# A nanobody against excinuclease ABC subunit C

The surface this nanobody covers on bacterial excinuclease ABC subunit C takes in a helix face, a neighbouring strand and a loop, with hydrophobic side chains set among charged ones. Every structure and binding outcome here is a computed prediction, not a measurement.

Target sequence: MYYVYVLRSKKDGKLYTGFTENPEKRLKKHNTGEVLSTKGRGPFEIVYFEGCKNKTDALHREIYLKTSWGKRYVKNRIKNYMKIQNKLATVG

Starting binder: QVQLVESGGGLVQPGGRLRLSCAASGFTSSILMVQWYRQSPGTERELVAAIIFIGGPTDYGDSVKGRFTISRDNAKTTVYLEMNSLKPEDTATYYCSARTEDDDYWGRGTQVTVSS

A model of the two together, with the target as the first chain:
Amino acid sequence: MYYVYVLRSKKDGKLYTGFTENPEKRLKKHNTGEVLSTKGRGPFEIVYFEGCKNKTDALHREIYLKTSWGKRYVKNRIKNYMKIQNKLATVG
Amino acid sequence: QVQLVESGGGLVQPGGRLRLSCAASGFTSSILMVQWYRQSPGTERELVAAIIFIGGPTDYGDSVKGRFTISRDNAKTTVYLEMNSLKPEDTATYYCSARTEDDDYWGRGTQVTVSS
């Protein structure tokens, strides 16, 4: 099983899209600063993921989710989560 | 150690051509795909093109479809971005990124400027 996952940085509120065979193990690497692409942006939480059987299909999906259309898709998919986070940031 | 080195950027007139190279070295894990991104000052980083090494599928950002072509050298771990019909809005720093099983890696970027 291959996963495309989306993280939210608790530090900057911005998203990161990645690919993995093990989302739990991968999240730990992001949160210990072991992933160069996200170093300094921790801590993270997974806010969305998709899984499929074929590695190439997952890689194609990662490419799509990194386009402007794909970013819009994810934001719409997690819009209620994002509303809660934006409200908490405003109150804090 | 692991390095991605972009080259081939420069100044070119509108309608011109450039070929960017992304040379990969020092990788101990297999590269699964390479992507080209670009960023202009004050904008978000934008996906330009991608190539998946298994089977060689390619994909492109909407603004560059039909003008740009990503390819790889079968004899080397080098990936190319052929840029045709260049426009002033293509002016940006171009970055290559390699995804392995273990991490994402990024080059330092190469500047492309399209101006009269």

Residues are numbered sequentially along each chain, not by an antibody scheme. Each candidate is built on the running best, initially the starting binder, and compared with it.

## 1. L32Y

Q: Binder L32, in CDR1, rests against target F19 and L59. Does L32Y disrupt association with the target?

A: Yes, predicted association is disrupted. No reliable pose emerges, so it is only an inference that tyrosine is too bulky here. Leucine stays.

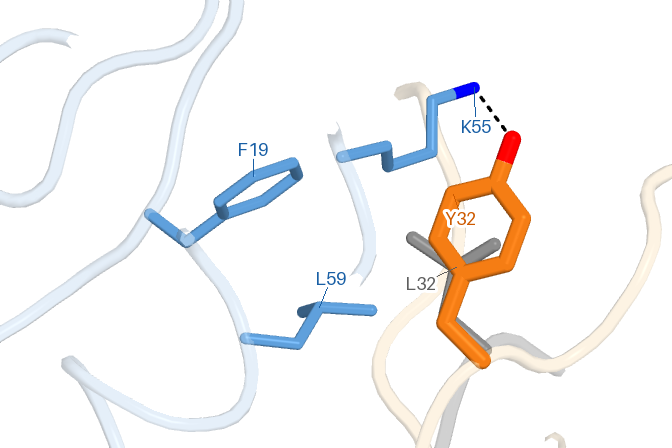
L32Y beside target F19, K55 and L59, with the old side chain gray, the new one orange and target residues blue. Each close-up shows one of several predicted models, with close polar atoms joined by dashes; a bond that most other predictions lack is treated as absent in the text.

## 2. L32F

Q: L32F puts a ring with no hydroxyl in place of the same leucine, beside target F19 and L59. Is binding increased, decreased or unchanged?

A: Decreased, by prediction. The binder's placement is again uncertain, but tyrosine's hydroxyl is evidently not the whole problem. A flat, rigid ring may suit this spot less well than a branched chain.

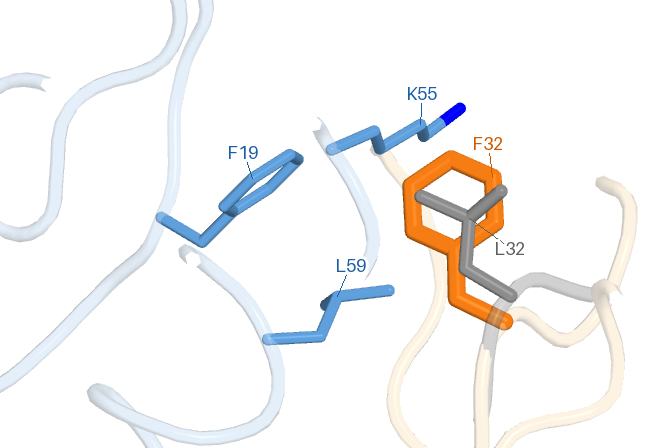
L32F with target F19, K55 and L59.

## 3. A50L

Q: Binder A50, in CDR2, touches I63 on the target helix. Can you tell whether A50L damages the interface?

A: Yes, predicted binding suffers greatly. There is no trustworthy pose to inspect, though a gap that fits alanine's methyl group plausibly has no room for leucine.

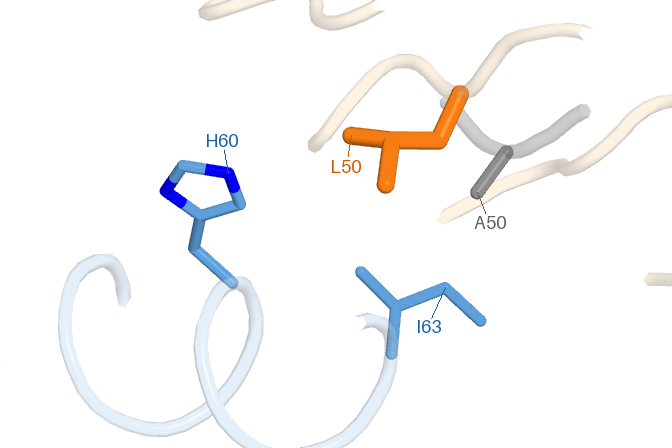
A50L near target H60 and I63.

## 4. R99I

Q: Binder R99, in CDR3, forms a salt bridge with target E62, hydrogen-bonds to Y16 and lies against F19, but sits near the target's positive R26 and K66. What happens to binding with R99I?

A: It is expected to deteriorate. The complex cannot be modelled with confidence. Isoleucine cannot pair with target E62, which probably costs more than any relief from repulsion gains.

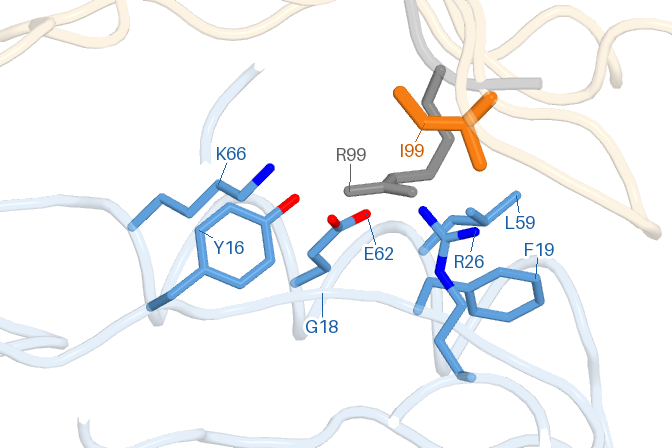
R99I among target Y16, F19, R26, E62 and K66.

## 5. D59Y

Q: Binder D59, in CDR2, lies against target I63. Is D59Y affinity-enhancing, affinity-reducing or affinity-neutral?

A: Affinity-enhancing, as computed. Tyrosine keeps the contact with target I63 and reaches T67, although binder D62 loses its hydrogen bond to target W69. A ring likely makes a better neighbour for isoleucine than a carboxylate, which prefers water. D59Y joins the running best.

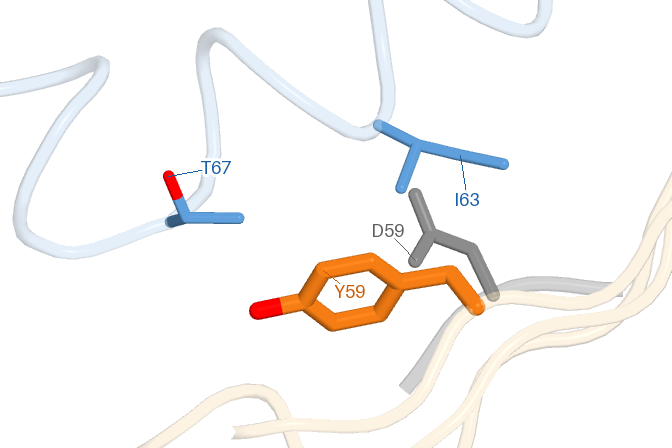
D59Y with target I63 and T67.

## 6. A50D

Q: A50D places an acid where the binder's alanine meets target I63. Does it strengthen binding?

A: No, predicted binding gets far weaker. No dependable pose results. Aspartate is both larger and charged, and burying it against a hydrocarbon side chain is presumably costly.

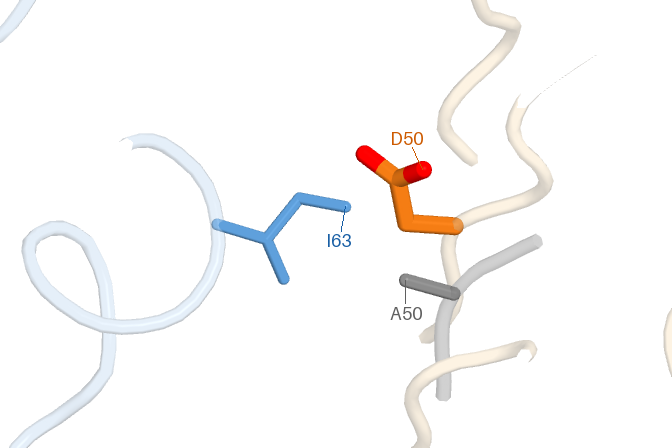
A50D beside target I63.

## 7. L32V

Q: L32V shortens the binder side chain that touches target F19 and L59. Does it disrupt association?

A: Yes, modelled association weakens. Valine still touches both residues, while binder D104 settles against target S37 and near the like-charged E62. The shorter chain may fill the space less snugly than leucine.

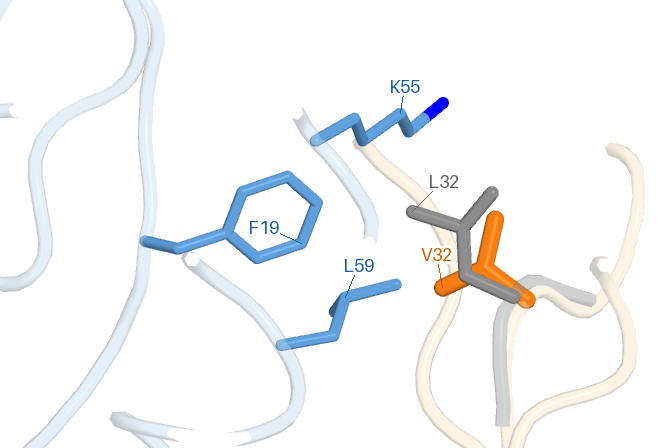
L32V with target F19, K55 and L59.

## 8. M33Y

Q: Binder M33, in CDR1, lies across target L59, E62 and I63. With M33Y, is binding increased, decreased or unchanged?

A: Predicted binding is increased. Tyrosine keeps those contacts and adds hydrogen bonds to target E62 and K66, so it seems to suit both the oily and the charged parts of the helix.

Nearby, binder L47 gains contact with target T67, and binder T58 touches target I63 and hydrogen-bonds to H60. Binder Y59 leaves target I63, and binder D104 loses its hydrogen bond to target S37. M33Y is carried forward.

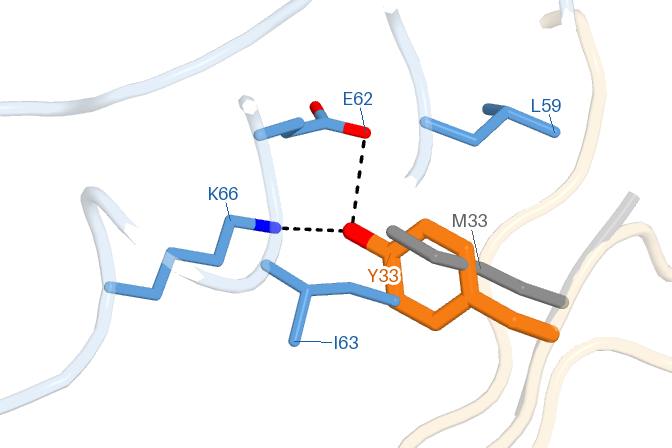
M33Y among target L59, E62, I63 and K66.

## 9. R99Y

Q: Binder R99 now lies against target F19 and hydrogen-bonds to its backbone, still pairing with target E62. Would you say R99Y damages the interface?

A: Yes, computed binding suffers badly. Tyrosine only grazes target E62 and K66. Binder D104 also loses a salt bridge to target K66, and binder Y105 comes away from target L36. Taken with R99I, this suggests that the site needs arginine's charge and reach.

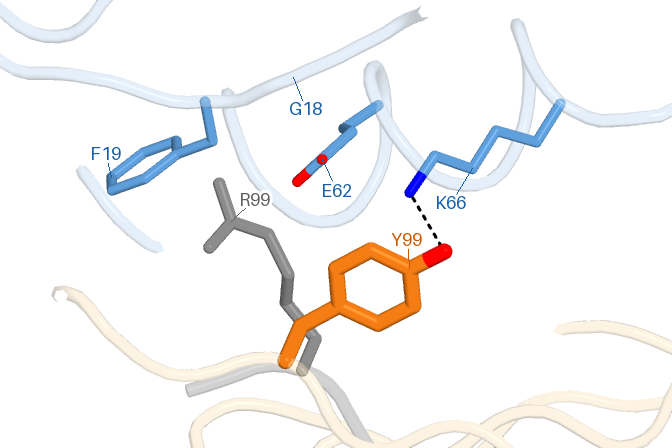
R99Y with target G18, F19, E62 and K66.

## 10. D104E

Q: Binder D104, in CDR3, hydrogen-bonds to target Y16 and forms a salt bridge with target K66. What happens when the binder carries D104E?

A: Binding is expected to improve. Glutamate has the same partners, so the contacts alone do not explain the gain. Its extra methylene may let it reach them with less strain. D104E enters the running best.

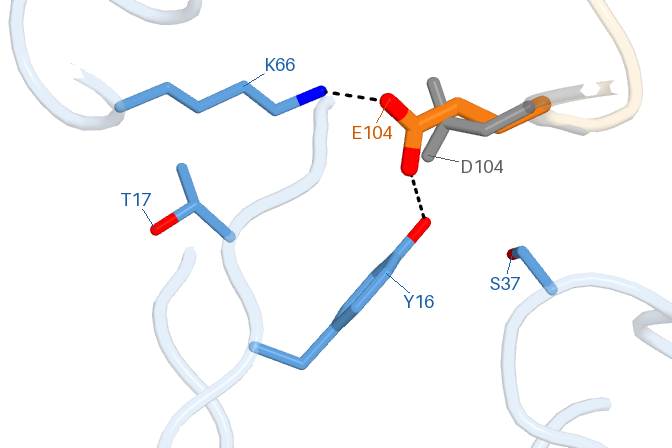
D104E near target Y16, T17, S37 and K66.

## 11. A50S

Q: A50S adds just a hydroxyl to the binder's methyl group against target I63. Is this mutation affinity-enhancing, affinity-reducing or affinity-neutral?

A: Affinity-reducing, by prediction. Serine still touches target I63, and binder P57 gains contact with target H60, but binder I52 loses target L59. Together with leucine and aspartate, serine points to a position that needs to be both small and nonpolar.

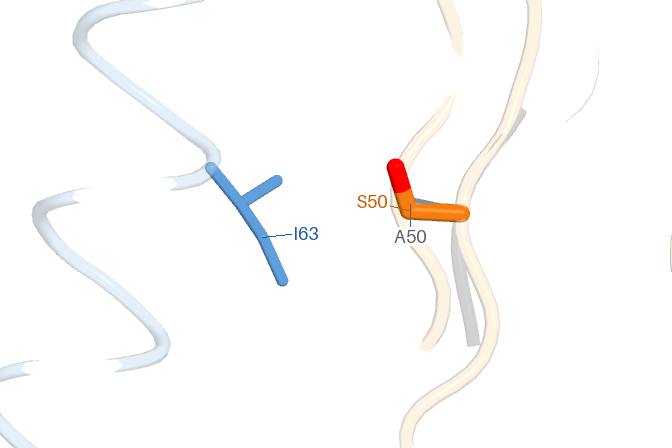
A50S beside target I63.

## 12. L32E

Q: In the running best, binder L32 touches target K55 as well as F19 and L59. Does L32E strengthen binding?

A: No, modelled binding gets weaker. Glutamate forms a salt bridge with target K55 and stays against L59 but loses F19, while binder Y59 regains target I63. The new charge pair apparently does not repay the lost hydrophobic contact.

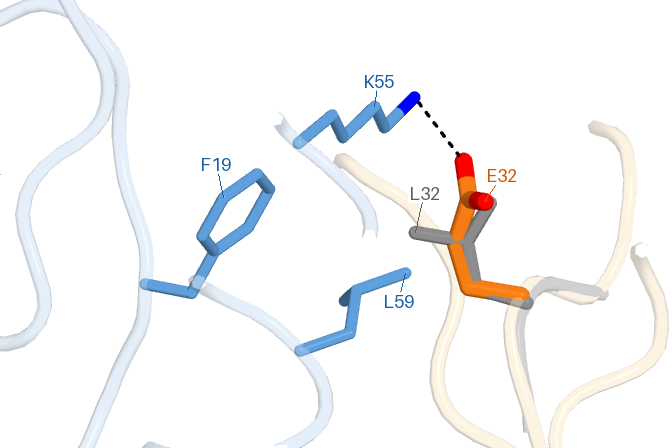
L32E with target F19, K55 and L59.

## 13. Y33R

Q: Binder Y33 covers target L59, E62 and I63 and hydrogen-bonds to E62 and K66. Does Y33R disrupt association?

A: Yes, association is predicted to weaken. Arginine pairs with target E62, hydrogen-bonds to the L59 backbone and touches I63, but the bond to K66 is gone. Among other shifts, binder I52 leaves target I63 and binder R99 loses its hydrogen bond to target F19. A flexible cation probably covers this helix less well than the ring does.

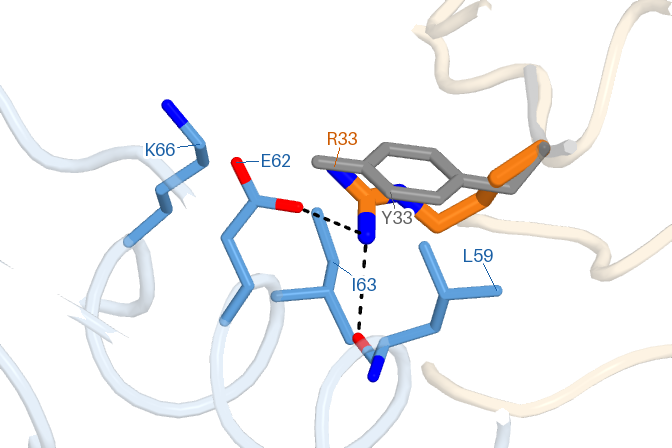
Y33R among target L59, E62, I63 and K66.

## 14. Y105F

Q: Binder Y105, in CDR3, leans on L36 in the target's loop. Is binding increased, decreased or unchanged by Y105F?

A: Essentially unchanged, as computed. Phenylalanine makes the same contact, suggesting that the hydroxyl adds little. The running best keeps tyrosine.

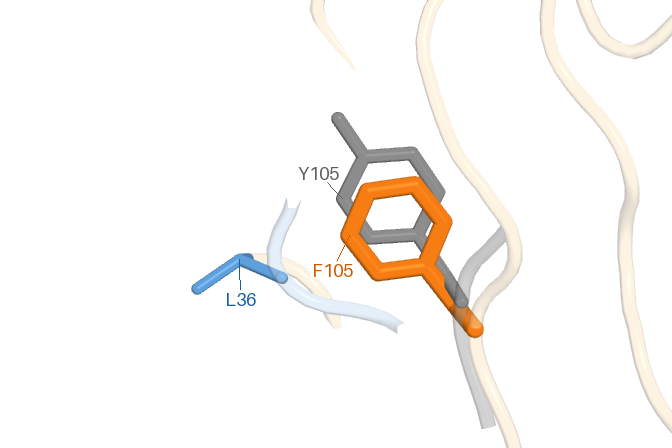
Y105F beside target L36.

## 15. D103S

Q: Binder D103, in CDR3, nestles against target V35 and L36, hydrogen-bonding to the backbone of L36 and S37 and to the S37 side chain. Can you tell whether D103S damages the interface?

A: Yes, predicted binding suffers. Serine keeps the backbone bonds but loses the packing and the bond to target S37's side chain. Aspartate's larger, branched end likely engages the loop more fully.

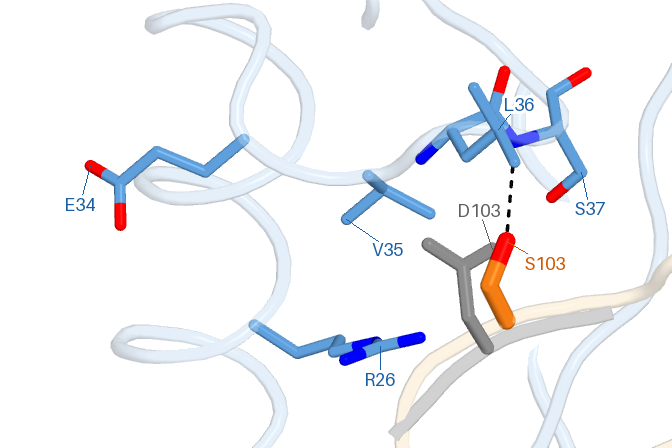
D103S with target R26, E34, V35, L36 and S37.

## 16. Q35D

Q: Binder Q35, in CDR1, only brushes target I63 and K66. What happens to binding with Q35D?

A: It is expected to stay about level. Aspartate is just as peripheral, probably too far from target K66 for a useful salt bridge. Glutamine stays.

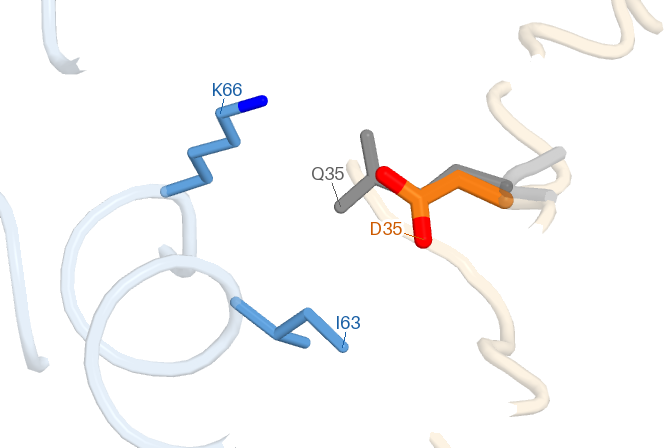
Q35D near target I63 and K66.

## 17. L32F

Q: Binder L32 still touches target F19, K55 and L59. With D59Y/M33Y/D104E in place, does L32F strengthen binding?

A: No, predicted binding gets weaker. The ring touches the same residues, but binder E101 loses its salt bridge to target K55. The extra bulk may disturb that neighbouring pair.

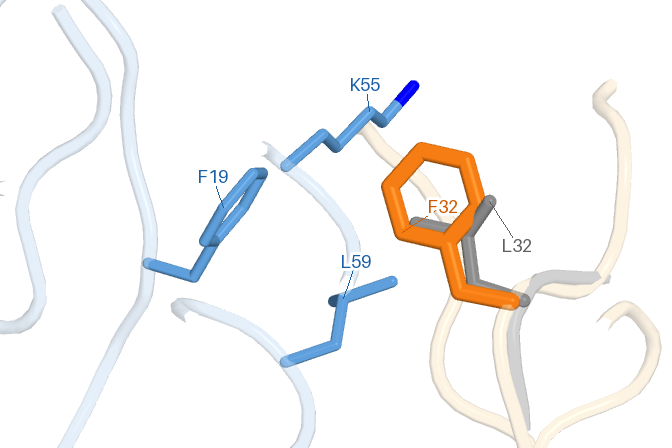
L32F alongside target F19, K55 and L59.

## What this target wants from a binder

The best candidate overall carries M33Y/D59Y/D104E. It is predicted to bind far better than the starting binder, and its interface is modelled with confidence.

Final binder: QVQLVESGGGLVQPGGRLRLSCAASGFTSSILYVQWYRQSPGTERELVAAIIFIGGPTYYGDSVKGRFTISRDNAKTTVYLEMNSLKPEDTATYYCSARTEDDEYWGRGTQVTVSS

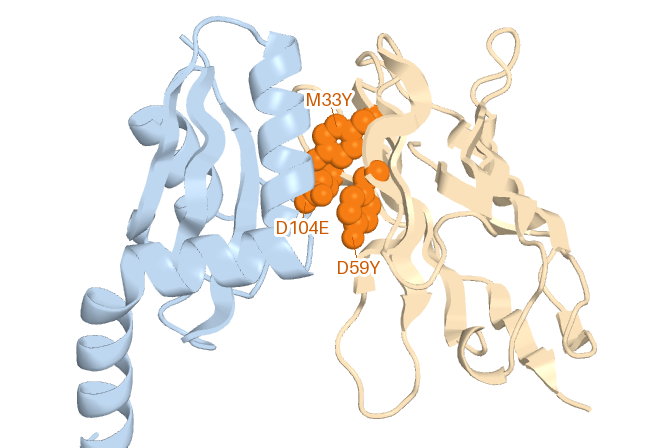
The whole final complex, with the target pale blue, the binder pale orange and the side chains of M33Y/D59Y/D104E as orange spheres.

Over the target's hydrophobic F19, L59 and I63, the predictions favor closely fitted nonpolar side chains: leucine at binder position 32 and alanine at 50, with binder I52 alongside. They favor tyrosine at binder position 33, where it covers the helix and hydrogen-bonds to target E62 and K66, and tyrosine over aspartate at binder position 59, beside target T67.

In the binder's CDR3, they favor charged side chains long enough to reach their partners: R99 for target E62 and F19, D103 for the target loop from V35 to S37, and E104 for target Y16 and K66. Either tyrosine or phenylalanine serves at binder position 105, and either glutamine or aspartate at 35.

On the binder, the predictions argue against rings, a shorter chain or an acid at 32, added bulk or polarity at 50, arginine in place of Y33, uncharged replacements for R99, and trimming D103 to serine. They also caution against trading good packing for a new salt bridge.